Interviewer: A glutamate stands out among the largely nonpolar helical residues of this site on DOPA 4,5-dioxygenase. The target sequence is: MNDKAAPYHAHIYYTLAHRAVAEDLHRRLGELKEAAGIAPILFVGQLRDRKVGPHPIPQFEIHFTKEKLGVIVPILESSGLTALVHPLTDDDLADHTSLAQWIGEPIELDLAPLDPPGMNKGVARFGKTDF

The starting binder is an antibody Fv: VH: EVQLVQSGAEVKKPGASVKVSCKASGYVFDIYMSHWVRQAPGQGLEWIGGINVFLDTAKYRRKFQGRVTMTADTSTSTVYMELSSLRSEDTAVYYCTRTDLESYGGYFDYWGQGTLVTVSS VL: DVQVTQSPSSLSASVGDRVTITCRSSQSTKNYLGIYLVSWYLHKPGKAPQLLIYGASTRASGVPDRFSGSGSGTDFTLTISSLQPEDFATYYCLQYNGLLYTFGQGTKVEIK

Predicted complex (target, then binder):
């Protein structure tokens, strides 16, 4: 079923030298999350200045549903930052590879920490507050 | 109802600038991209550029780079296009339009009525 | 640089005729859902352009079913199954490549 509510993540990458650009986008996405009557973003994660999971450089993440891709993707395309957009399916590896969409120059991910097929923990974390 | 209402016709001399406005209503202006398209007499439609209103950032077709500036005022839901160093070939009807961001993207669903800009000496 | 070429540049037709207009781009492009980023517009002098087809084949709301779009890769077609008096206009295809928008040069459909 091509469900409008299907879960998606985006990861927005930055360098520490250009952290201020990421901070500004992070703040603006937080404002968009709070926008009345739209609710395009369910979660805006903390800026992570070190490696986390498959992400070898600094990034933060946002969570949204498939129907909001038409809002989110143009923002990321206009941001000047590299981003990874992917669904959350049963296959964490496919989500980050064959099902993923890159904005800007792709980054080589560390695939070793990804969940085995059928065991994608990312689905359980969708929309949750940062740890 | 979505509406895009543009400012009135302009007559300019070569070398001058023109600023055309487009007031939006009936949708959440802040999250849509807005665009400008023109048609010179006897010519086809030509995309000039677009602005992401949320980020207040614009992209322009290369031939207009350096002569065009697009801005938006979210408090009045109005997008502007300013074209400088006008030439006779800039005589055209200028349309504002928007992209639909809620499905496939990449198409212009609603259009303003057009603004005739005439550049003559 | 994406180049978009329409064929024919103009045509003459009668009410009731089947009309086919083609649009060829120098590159194939799709959005993040695998949908071709091609749309079709109708334009009459003194009026704003009107969206007919988006996503290569989806009719916009309120567009009569005599208009249809098809194609894949770099080759796309707009078909008017039975031309009506209000359909005499110039038709444009538009391609979006994720960065820039490019119109075809237009196809003028004139009364015979």

How do they meet?

Designer: Every structure and outcome here is computed, with nothing measured. Numbering runs sequentially along each chain. That glutamate, target Glu77, hydrogen-bonds with VL Tyr96 and VH Lys59, while VH Phe54 lies against target Arg28, Leu29, Leu32 and Ile75.

Interviewer: How would binding shift with VH Leu101→Trp?

Designer: It would likely weaken. This CDR-H3 leucine rests on target Gly70 and Val71. Tryptophan can't be placed reliably, and may be too bulky to lie against the helix.

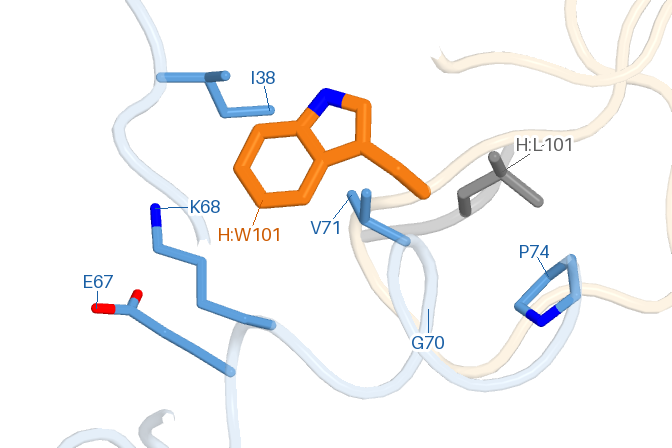
VH Leu101→Trp near target Gly70 and Val71, with the old side chain gray, the new one orange and target residues blue. The close-ups each come from a single predicted structure, whose polar contacts are dashed; the text follows the consensus of the predictions, so the two can differ.

Interviewer: Does the VL Tyr32→Ile mutant bind better or worse than the parent, our best design so far?

Designer: Worse; predicted binding drops. In CDR-L1, the tyrosine covers target Leu69, Val73 and Gln101. Isoleucine's position is uncertain, but a short branched chain probably can't span what the ring does.

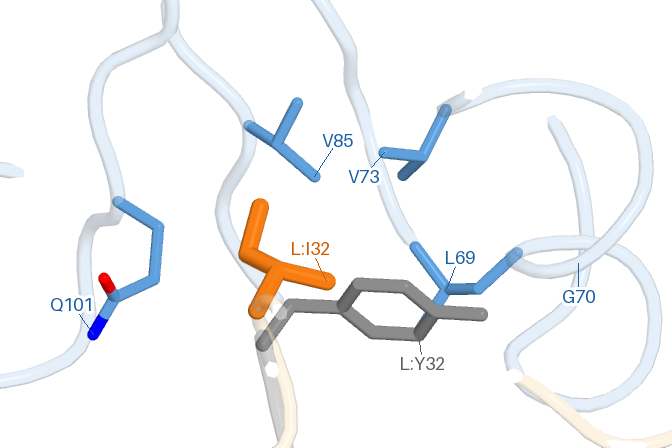
VL Tyr32→Ile beside target Leu69, Val73 and Gln101.

Interviewer: Does VH Leu101→Glu reduce affinity?

Designer: Yes, it is predicted to. No dependable pose emerges, though burying a charge against target Gly70 and Val71 would be costly. Together with tryptophan, this suggests a preference for something nonpolar and medium-sized.

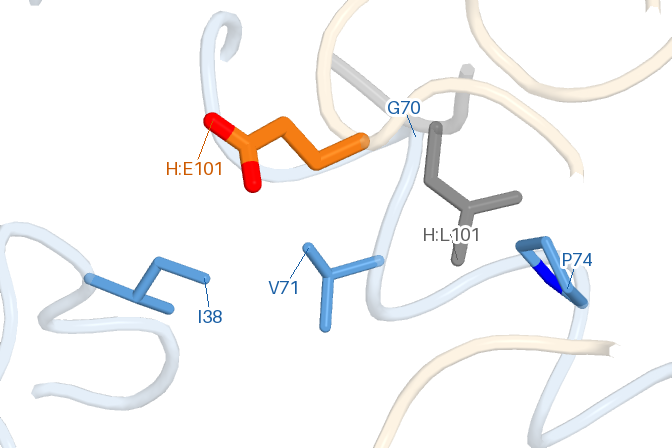
VH Leu101→Glu with target Gly70, Val71 and Pro74.

Interviewer: What would VH Leu55→Thr do to binding?

Designer: Probably weaken it. This CDR-H2 leucine touches target Ile75, Ser78 and Ser79. Threonine's contacts are unresolved; being shorter and more polar, it plausibly covers less of that surface.

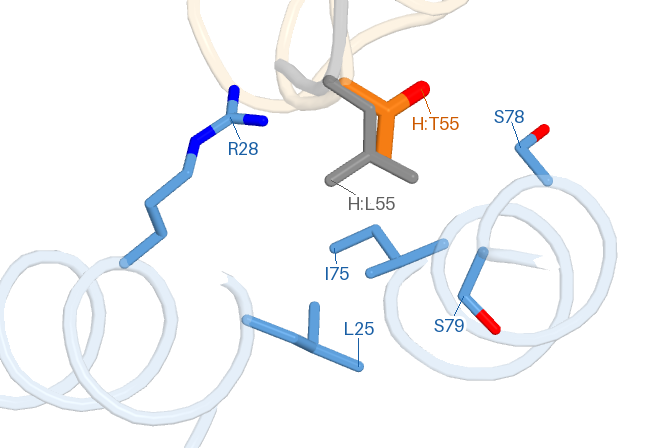
VH Leu55→Thr near target Ile75, Ser78 and Ser79.

Interviewer: I'm considering ordering VH Lys59→His. Is it better or worse than the parent?

Designer: Better; modelled binding improves. CDR-H2 loses the lysine's hydrogen bond to the target Glu77 backbone, and histidine only grazes target Ser78. However, VL Leu99 now settles against that glutamate, so the benefit may be indirect. This mutant becomes the parent.

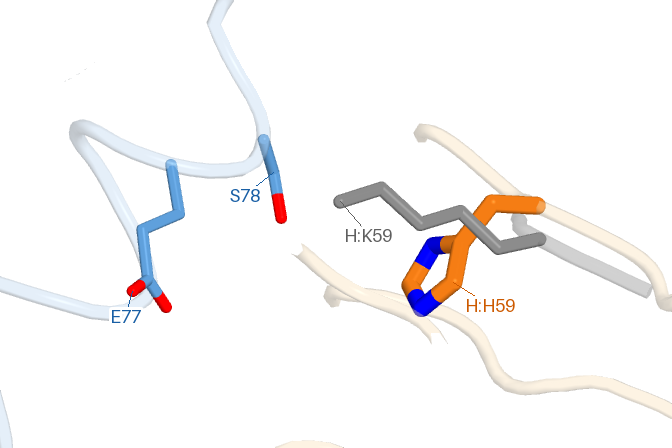
VH Lys59→His beside target Glu77 and Ser78.

Interviewer: Does combining VL Tyr32→Asp with VL Leu99→Ser reduce affinity?

Designer: Yes, predicted affinity falls sharply. The parent's tyrosine contacts target Leu69, Val73 and Gln101, with a backbone hydrogen bond to the last, and its CDR-L3 leucine meets target Glu77. Small polar replacements probably sacrifice that packing, but the pose is uncertain and their effects can't be separated.

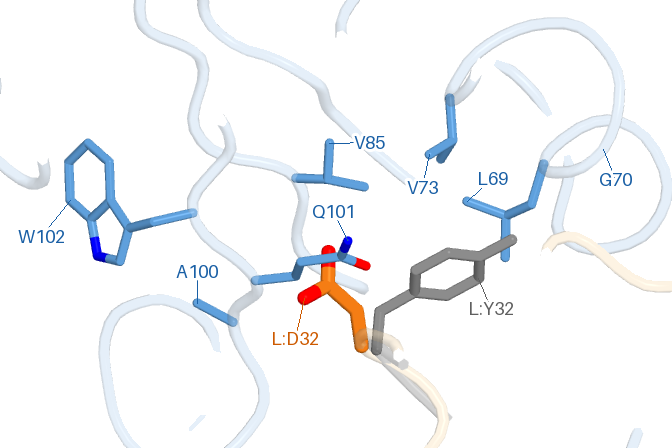
VL Tyr32→Asp, overlaid on the parent's pose, near target Leu69, Val73 and Gln101.

Interviewer: How would binding respond to VH Ile31→Val plus VH Met33→Gln?

Designer: It would likely weaken greatly. In CDR-H1, the isoleucine touches target Ile38 and Val71, and the methionine target Pro74. Neither replacement is placed with confidence. Lost nonpolar contact is a reasonable guess, and either mutation could be responsible.

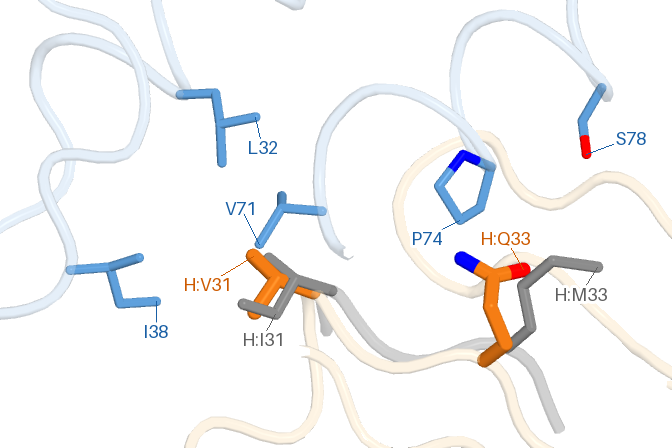
VH Ile31→Val and Met33→Gln with target Ile38, Val71 and Pro74.

Interviewer: Is VL Leu99→Lys better or worse than the parent?

Designer: Far worse, by prediction. Leucine lies against target Glu77, so lysine might seem to offer a salt bridge, but no trustworthy pose supports one. A nearby opposite charge apparently doesn't make up for leucine's fit.

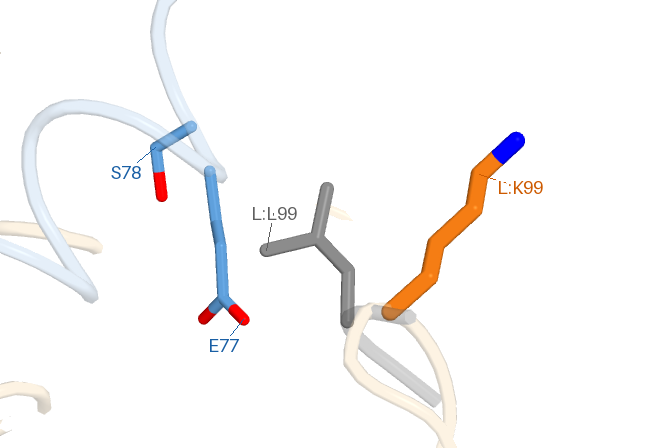
VL Leu99→Lys, overlaid on the parent's pose, beside target Glu77 and Ser78.

Interviewer: Does VL Leu99→Trp lower affinity?

Designer: Yes, computed affinity drops steeply. Tryptophan finds no clear position to replace leucine's contact with target Glu77. Hydrophobicity alone seems insufficient here; size and shape probably matter too.

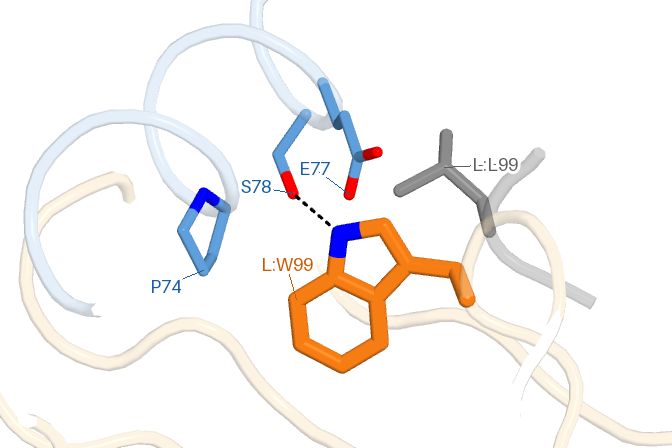
VL Leu99→Trp near target Pro74, Glu77 and Ser78.

Interviewer: How would binding change with VL Tyr32→Phe?

Designer: It would probably strengthen. The ring keeps target Leu69 and Gln101, trades target Val73 for Tyr8 and Ala100, and the backbone hydrogen bond goes. Without a hydroxyl to accommodate, it may sit more comfortably in this mostly nonpolar patch. The mutation carries forward.

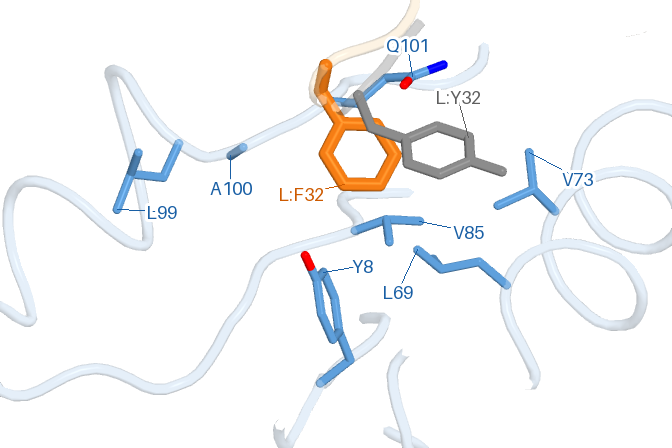
VL Tyr32→Phe among target Tyr8, Leu69, Ala100 and Gln101.

Interviewer: Would VH Gly106→Tyr bind better or worse than that parent?

Designer: Better; binding is expected to improve. This CDR-H3 glycine has no lasting target contact, whereas tyrosine lies against target Pro74 and Glu77 and hydrogen-bonds to the glutamate. Supplying both packing surface and a polar partner likely explains the gain. It joins the parent.

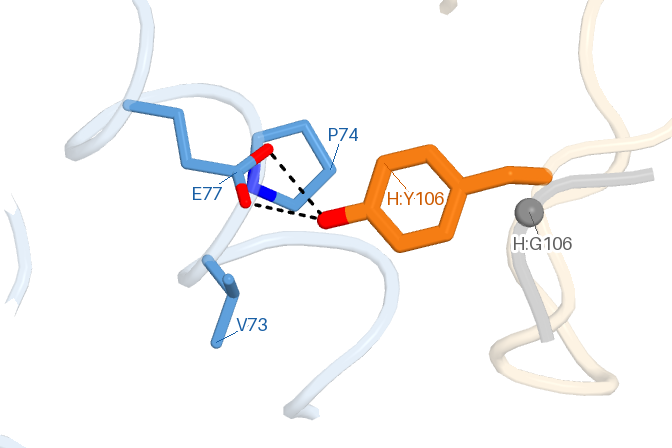
VH Gly106→Tyr beside target Pro74 and Glu77.

Interviewer: Does VH Tyr106→Leu reduce affinity?

Designer: Yes, in the prediction. Leucine only brushes target Pro74 and loses both the packing and the hydrogen bond with target Glu77. VL Leu33 gains contact with target Leu69, apparently too little to compensate. Tyrosine stays.

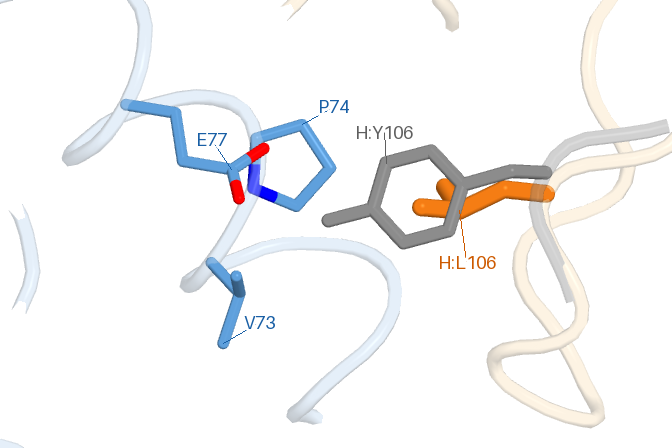
VH Tyr106→Leu with target Val73, Pro74 and Glu77.

Interviewer: How would VH Tyr104→Ile shift binding?

Designer: It would probably stay about the same. Either residue at this CDR-H3 position contacts target Leu69, so the ring seems dispensable. VH Tyr106 stops packing against target Glu77, without evident net cost. The parent is unchanged.

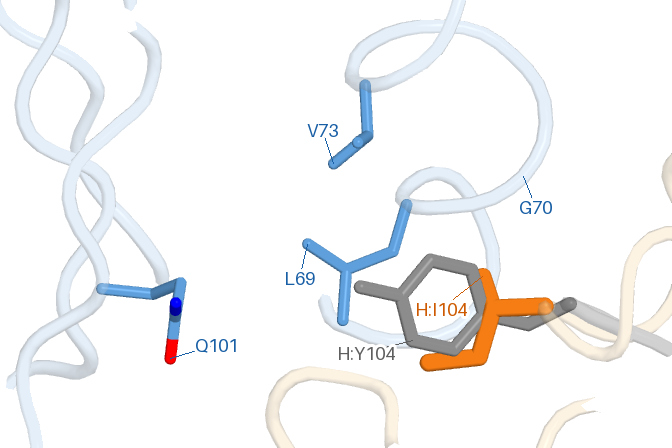
VH Tyr104→Ile near target Leu69, Gly70 and Val73.

Interviewer: Is the reversion VL Phe32→Tyr better or worse in this parent?

Designer: Worse; modelled binding drops. The ring leaves target Tyr8 and returns to Val73, keeping Leu69 and Gln101. Again, the hydroxyl seems a poor match for this patch, and phenylalanine remains.

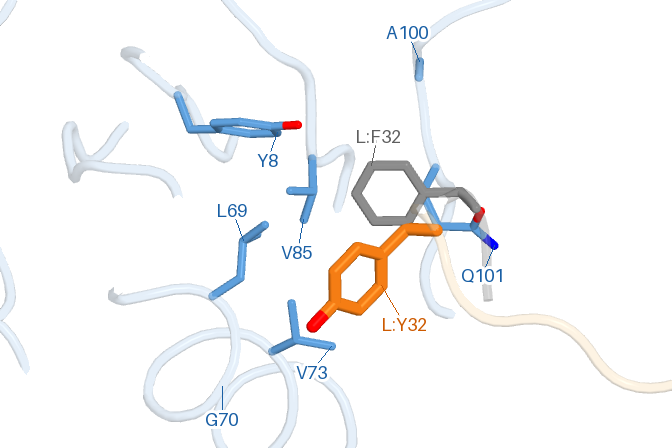
VL Phe32→Tyr among target Tyr8, Leu69, Val73 and Gln101.

Interviewer: Does VH Val28→Thr together with VH Asp30→Arg reduce affinity?

Designer: No, it raises predicted affinity. In CDR-H1, threonine keeps valine's contact with target Ile38. Aspartate has no stable contact, while the longer arginine skims target Leu32, Ala35 and Ile38. Elsewhere, VL Leu33 gains target Leu69 and VH Ile31 loses target Val71. These contacts don't clearly explain the improvement, and neither mutation can take the credit alone. Both are kept.

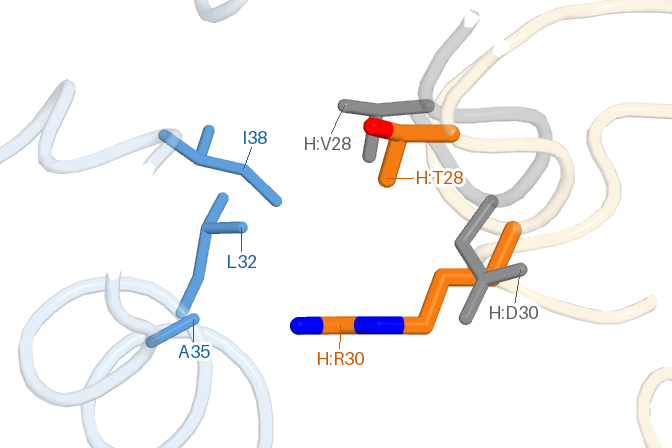
VH Val28→Thr and Asp30→Arg near target Leu32, Ala35 and Ile38.

Interviewer: Which design is best overall?

Designer: That one, carrying VH Val28→Thr, Asp30→Arg, Lys59→His and Gly106→Tyr, plus VL Tyr32→Phe. It is predicted to bind far better than the start, with a confidently modelled interface. Its sequence is: VH: EVQLVQSGAEVKKPGASVKVSCKASGYTFRIYMSHWVRQAPGQGLEWIGGINVFLDTAHYRRKFQGRVTMTADTSTSTVYMELSSLRSEDTAVYYCTRTDLESYGYYFDYWGQGTLVTVSS VL: DVQVTQSPSSLSASVGDRVTITCRSSQSTKNFLGIYLVSWYLHKPGKAPQLLIYGASTRASGVPDRFSGSGSGTDFTLTISSLQPEDFATYYCLQYNGLLYTFGQGTKVEIK

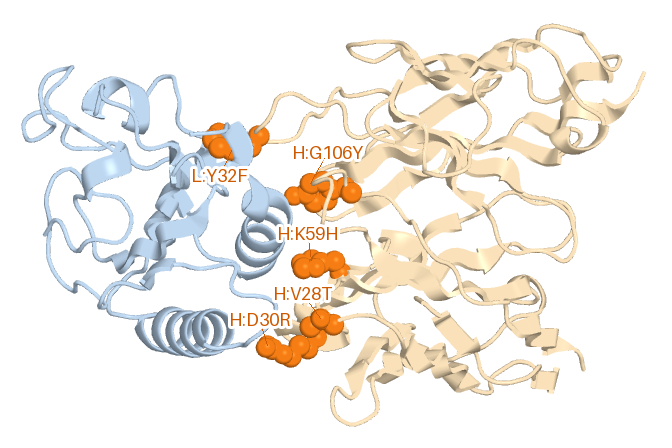
The whole final complex, with the target pale blue, the binder pale orange and side chains that differ from the start as orange spheres.

Interviewer: What does this target want from a binder?

Designer: The predictions favor nonpolar coverage of the target's helical stretch from Leu69 to Ser79, with tyrosines at VH 106 and VL 96 hydrogen-bonding to target Glu77. They favor leucine at VH 55, VH 101 and VL 99, and phenylalanine at VL 32, which ends up against target Val85 and Gln101. Histidine is preferred to lysine at VH 59, VH Thr28 and Arg30 help as a pair, and VH 104 accepts tyrosine or isoleucine. VH Phe54 packs broadly, though no mutant tests it.

The predictions argue against charge or tryptophan's bulk at VH 101 and VL 99, threonine at VH 55, removing the rings at VL 32 or VH 106, and replacing VH Ile31 and Met33 together with smaller or more polar residues.